# Designing a nanobody against a bacterial AbiEii/AbiGii toxin family nucleotidyl transferase

Target sequence: MFNSQVHTIILTRLLVDLYKDPYLQSALGFKGGTAAFIFYNLPRFSVDLDFDLLNPAKKELVFERVKSVLEKFGTLTEAVEKRYTLFFLLSYEKGQRNIKVEISKRSNLAEYELKGYLGISMLVMKQDFMAASKLSRQN

Starting nanobody, numbered sequentially along the chain: EVQLQASGGGLVQAGGSLRLSCAASRSISTFLAMGWYRQAPGKQRELVASIFFEGYTNYPDSVKGRFAISRDNAENTVYLQMNSLKPEDTAVYYCNTALLGKQEFWGQGTQVTVSS

Modelled complex:
Amino acid sequence: MFNSQVHTIILTRLLVDLYKDPYLQSALGFKGGTAAFIFYNLPRFSVDLDFDLLNPAKKELVFERVKSVLEKFGTLTEAVEKRYTLFFLLSYEKGQRNIKVEISKRSNLAEYELKGYLGISMLVMKQDFMAASKLSRQN
Amino acid sequence: EVQLQASGGGLVQAGGSLRLSCAASRSISTFLAMGWYRQAPGKQRELVASIFFEGYTNYPDSVKGRFAISRDNAENTVYLQMNSLKPEDTAVYYCNTALLGKQEFWGQGTQVTVSS
């Protein structure tokens, strides 16, 4: 049976461990529902981590470093480069919902700002860009 | 809302020890994480220790092996044991907490001064 408290704990530990790596800290822009929930108080059930790849030249090492962090938490059932994303699917506990981590390779005009959370600095997509993107998708 | 009270700071000679306490106004068994931070004059606030709900701890290299964070759910208190103190550890020390998926709450600081 899905346990949303455990899922949120694992998501958050993952987020912290990803951003503890200085290479990833400068390469990943945090976005999506989890970022909106944590930093902008949007009421959402958050089950995934979504990022932008901020420098295309860093793609290969970002993939390997993200893979290495995720493997500390369980088994990766997928870890692949897709056309527009670096895609990971993590099974942290049998019988629980897997965690999806997606890193978009698409260029965009979004802006990010440095925010602190749990002692780690993160580049987080500015709220205006998240709100506009969300409304566009819901159409 | 969470209220946090940090205490236990003071003046200590280099090489000495101190134990800081952070008492919470409500049960800490529901917190995602609790942490200790420090800020010296003119510097940014920095993490010195954190502890997650399940007991996972995290320390920066500058204090690893010297500082230890622990929690006591029955007393709603988180502790920071600081050993082998150095003058560079002089700062105001703050505790904080995060509820599941929410922004952090901060306590008032306690001054730690380490003399040579």

Every structure and binding outcome here comes from computational prediction, and none has been measured.

## 1. E54R

With E54R, would the binder be predicted to hold the target more firmly? No, less firmly. In the starting design, E54 in CDR2 forms a salt bridge with target R13, while the variant has no reliable docked structure. Arginine probably turns that attraction into repulsion. The starting design remains the incumbent, the best so far.

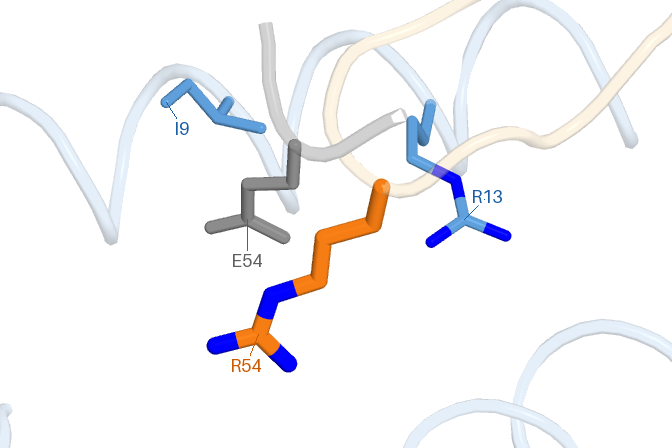
E54R near target I9 and R13, with the old side chain gray, the new one orange and target residues blue. These views use one predicted model apiece and draw its polar contacts as dashes; the text goes by what most predictions agree on, which may be fewer bonds.

## 2. E104A

Does E104A gain or lose predicted affinity against the incumbent? It loses affinity. E104 in CDR3 rests against target Y117 and L118 and hydrogen-bonds to the L118 backbone. Alanine is short and has no polar tip, which may explain why the variant cannot be placed confidently. E104 stays.

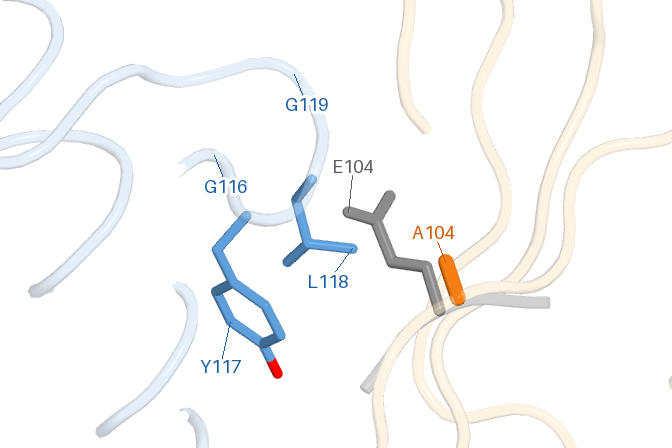
E104A beside target Y117, L118 and G119.

## 3. L32F+N58R

Up, down or flat: predicted binding after L32F+N58R? Down. L32 in CDR1 lies against target I9 and T12, and N58 in CDR2 hydrogen-bonds to target K20. The variant's placement is uncertain. Phenylalanine might crowd the helix, or arginine might repel K20, but this step cannot separate the two. Neither mutation is kept.

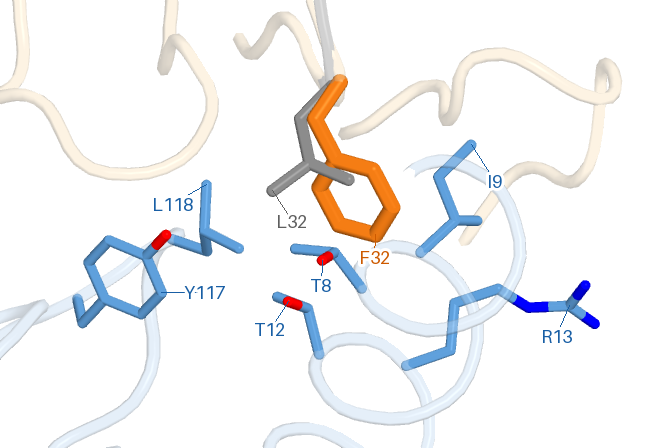
L32F, overlaid on the earlier design's pose, near target I9, T12 and L118.

## 4. A33I

Does A33I damage the modelled interface? Yes, predicted binding suffers. A33 in CDR1 only grazes target L118, and with isoleucine no dependable complex emerges. The contacts do not reveal why, though there may be too little room for a branched side chain. Alanine stays.

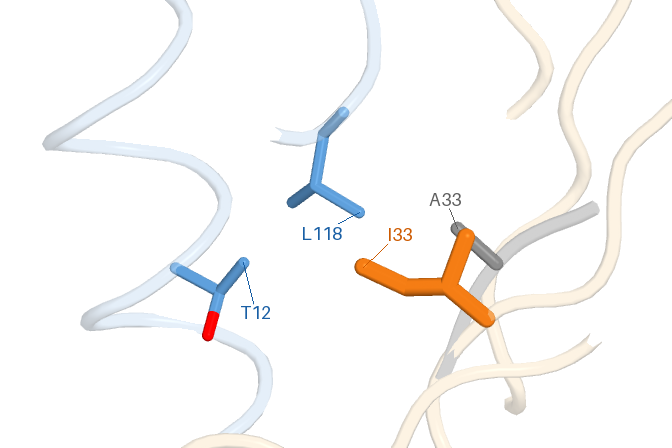
A33I with target T12 and L118.

## 5. L100K+Q103Y

Can L100K+Q103Y be made without losing predicted binding? No, binding likely drops. In CDR3, L100 packs against target Q5 and T8, while Q103 hydrogen-bonds to the backbone of target F39. The variant does not dock convincingly. Either the added charge or the bulky ring could be responsible, and both are dropped.

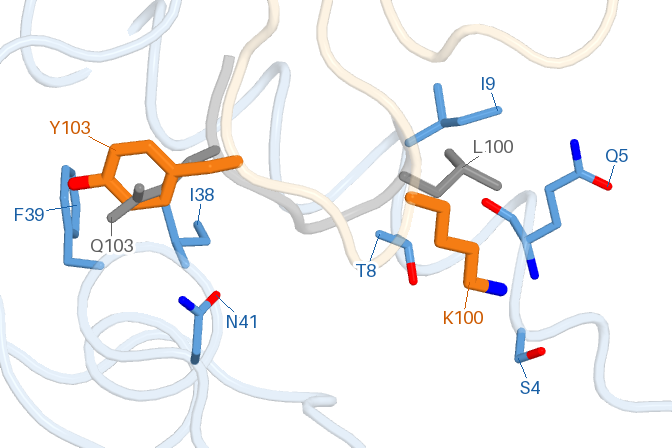
L100K+Q103Y, overlaid on the earlier design's pose, near target Q5, T8 and F39.

## 6. F53V

Would F53V give a firmer predicted hold on the target? Yes, a firmer one. Position 53 in CDR2 touches target I9 both before and after, so the contacts alone do not explain the gain. Perhaps compact valine supplies the same hydrophobic contact and is easier to accommodate than a ring. This variant becomes the incumbent.

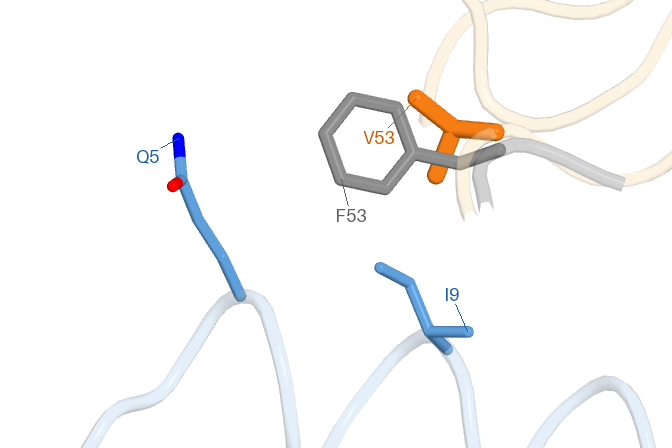
F53V beside target Q5 and I9.

## 7. G101M+K102N

Does G101M+K102N gain or lose computed affinity? It gains affinity. In the incumbent's CDR3, G101 hardly reaches target F37, and K102 only brushes target Y117. M101 now nestles among target T8, L11, T12, T34, F37 and I38, and its backbone hydrogen-bonds to Y117. N102 lies against F37 and I38 and hydrogen-bonds to target N41.

Elsewhere, the binder's framework Y37 gains packing and a hydrogen bond with target L118, while binder F52 loses touch with L118 and binder L100 with T8. Flexible methionine plausibly fills a largely hydrophobic hollow while asparagine secures its polar edge, but the gain belongs to the pair. Both are carried forward.

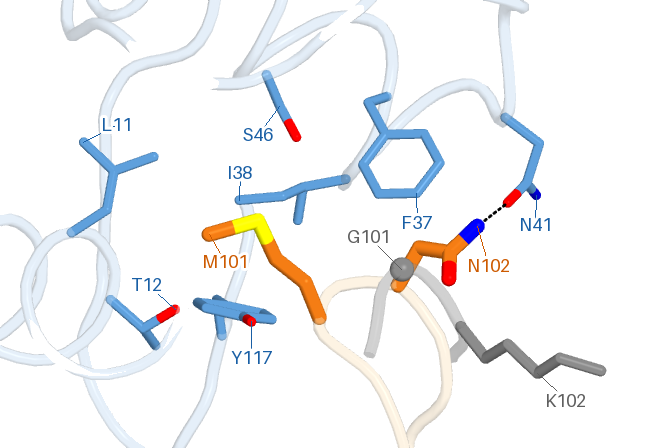
G101M+K102N among target L11, T12, F37, I38, N41 and Y117.

## 8. N102Y

Is predicted binding up, down or flat after N102Y? Down. Tyrosine still packs against target F37 and I38, but touches N41 without hydrogen-bonding to it. Binder Y37 and E104 also lose their hydrogen bonds to the backbone of target L118, suggesting that the larger ring shifts the surrounding interface. N102 stays.

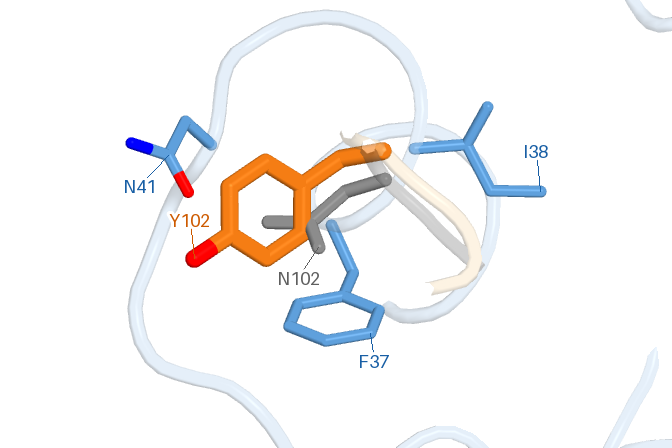
N102Y with target F37, I38 and N41.

## 9. N58D

Does N58D harm the modelled interface? No, predicted binding roughly holds. The hydrogen bond to target K20 becomes a salt bridge, but the new negative charge also sits close to target D17. Binder Y56 loses its hydrogen bond to D17, while binder L32 picks up target T8. Attraction and repulsion may cancel, and the incumbent keeps N58.

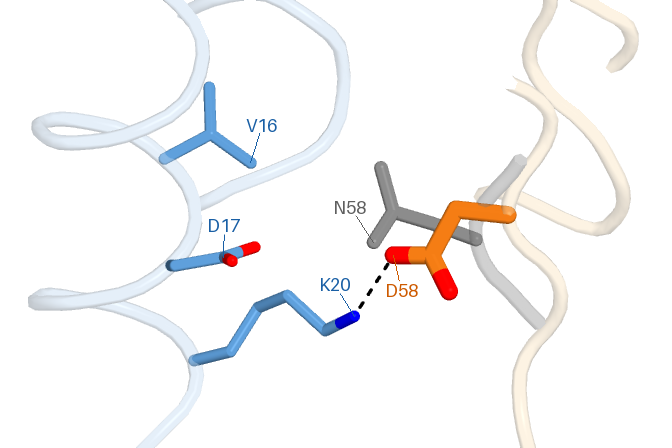
N58D near target V16, D17 and K20.

## 10. E54D

Can E54D go in at no cost to predicted binding? Yes, binding should improve. In the current incumbent, E54 touches target I9 but no longer pairs with R13. Aspartate keeps the I9 contact and restores the salt bridge, apparently because its shorter side chain positions the charge better. The gain comes even though binder E104 loses its hydrogen bond to target L118. D54 joins the incumbent.

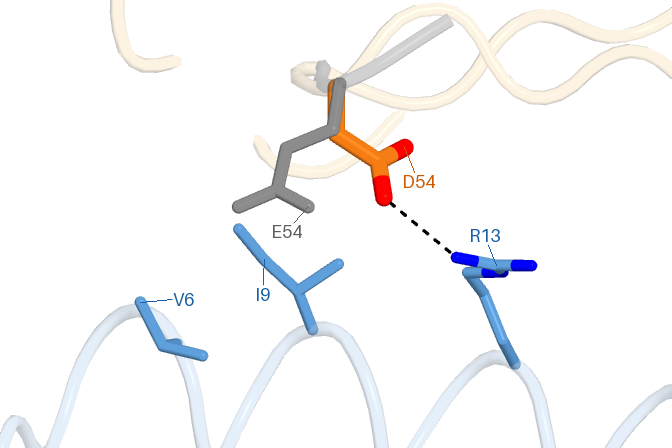
E54D with target V6, I9 and R13.

## 11. Y56D

With Y56D, would the binder be expected to hold on more firmly? No, about as firmly as before. Y56 in CDR2 leans on target R13 and hydrogen-bonds to target D17. Aspartate keeps the R13 contact and trades that hydrogen bond for a salt bridge with R13. With binder D54 already paired to this arginine, another acid may add little. The incumbent is unchanged.

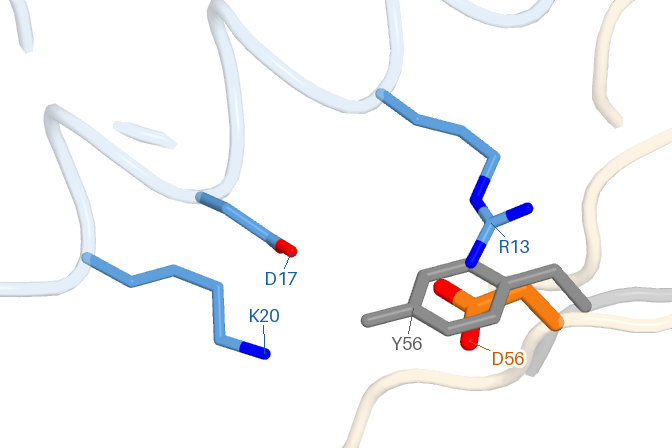
Y56D beside target R13, D17 and K20.

## 12. D54S+N102A

Does D54S+N102A gain or lose predicted affinity? It loses a great deal. Serine cannot reproduce the salt bridge from D54 to target R13, and alanine cannot reproduce the hydrogen bond from N102 to target N41. No trustworthy complex is found, and this step alone cannot divide the loss between them. Both mutations are discarded.

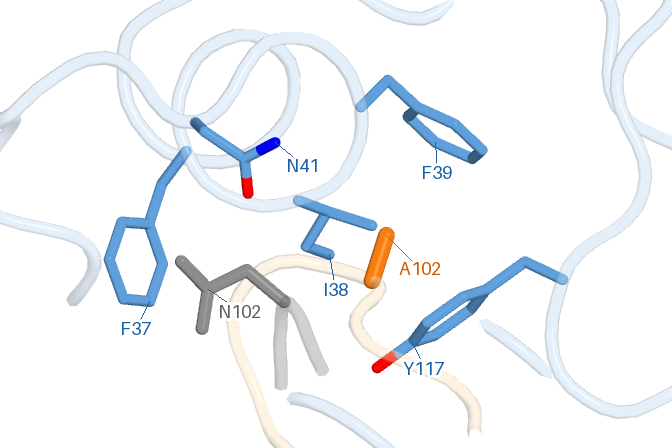
N102A, overlaid on the earlier design's pose, near target F37, I38 and N41.

## 13. D54N

Up, down or flat: computed binding after D54N? Sharply down. Asparagine is about the size of aspartate and still touches target I9, but the R13 salt bridge disappears, as does the hydrogen bond from binder Y56 to target D17. Extra packing by binder V53 on target Q5, and by binder M101 on target L11 and T12, does not compensate. With shape so nearly conserved, charge is the likely cause. D54 stays.

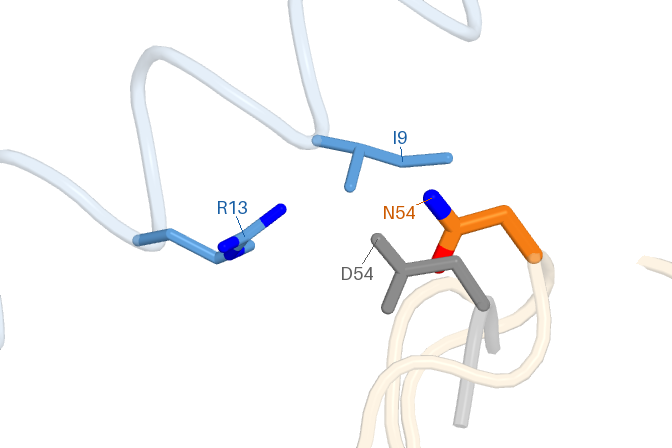
D54N with target I9 and R13.

## 14. N102S

Does N102S damage the modelled interface? Yes, predicted binding suffers. Serine only skims target F37, giving up asparagine's packing against F37 and I38 and its hydrogen bond to N41. Taken with the tyrosine result, this suggests that the site needs a polar group at just the right reach. N102 is retained.

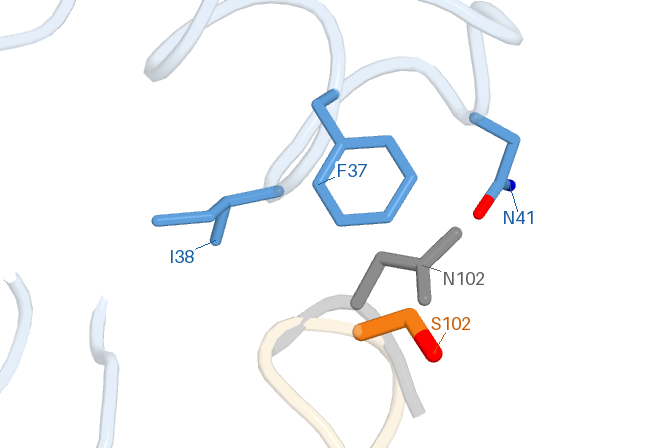
N102S near target F37, I38 and N41.

## 15. Y56P

Can Y56P be made without sacrificing predicted binding? Yes, binding should improve. Proline keeps the contact with target R13 and gives up the hydrogen bond to D17, while binder N58 now packs against target K20. The contacts explain this only in part; proline may also stiffen CDR2 in a suitable shape. This variant becomes the incumbent.

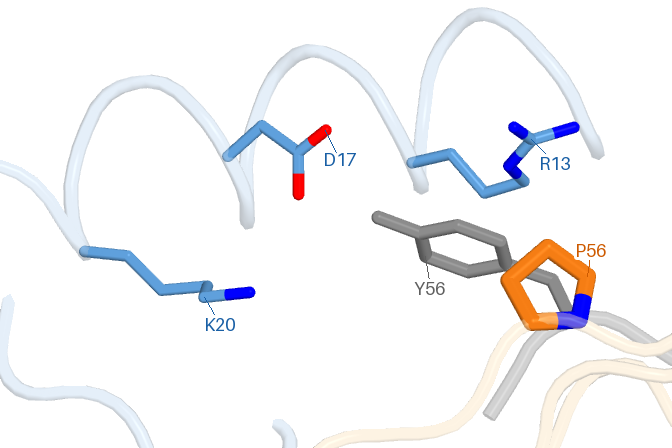
Y56P beside target R13, D17 and K20.

## The best design

The overall best carries F53V+E54D+Y56P+G101M+K102N. It is predicted to bind far better than the starting design, and its interface is modelled with confidence.

Final sequence: EVQLQASGGGLVQAGGSLRLSCAASRSISTFLAMGWYRQAPGKQRELVASIFVDGPTNYPDSVKGRFAISRDNAENTVYLQMNSLKPEDTAVYYCNTALLMNQEFWGQGTQVTVSS

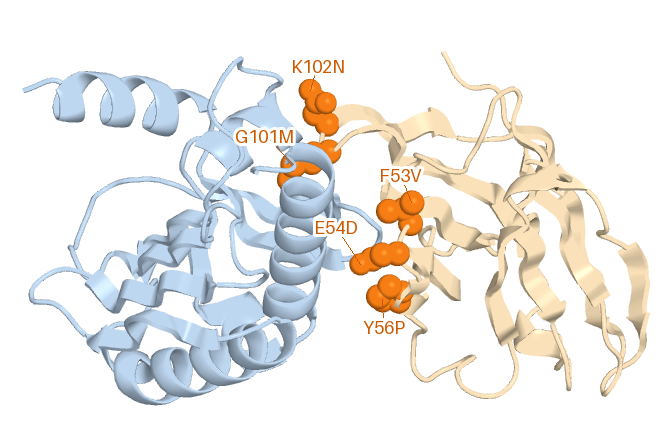
The whole final complex, with the target pale blue, the binder pale orange and side chains that differ from the start as orange spheres.

## What this target wants from a binder

Along the target helix bearing I9 and R13, the predictions favor a short acid at binder position 54 to pair with R13, a compact hydrophobic residue at 53 against I9, and proline at 56. Asparagine or aspartate serves at 58, facing target K20. Binder L32 and F52 supply further packing on this helix, while framework Y37 and L47 meet target G119.

In CDR3, the predictions favor methionine at 101, against target T8, F37 and I38, together with asparagine at 102 to hydrogen-bond to target N41. E104 is worth keeping, since alanine there lowers predicted binding in the starting design, although it is not a prominent contact in the final model.

The predictions disfavor a neutral or positive residue at 54, tyrosine or serine at 102, and isoleucine at 33. L32F+N58R and L100K+Q103Y are also disfavored, though only as pairs. Added acids at 56 or 58 bring no clear predicted gain, so the place for a negative charge appears to be position 54, facing target R13.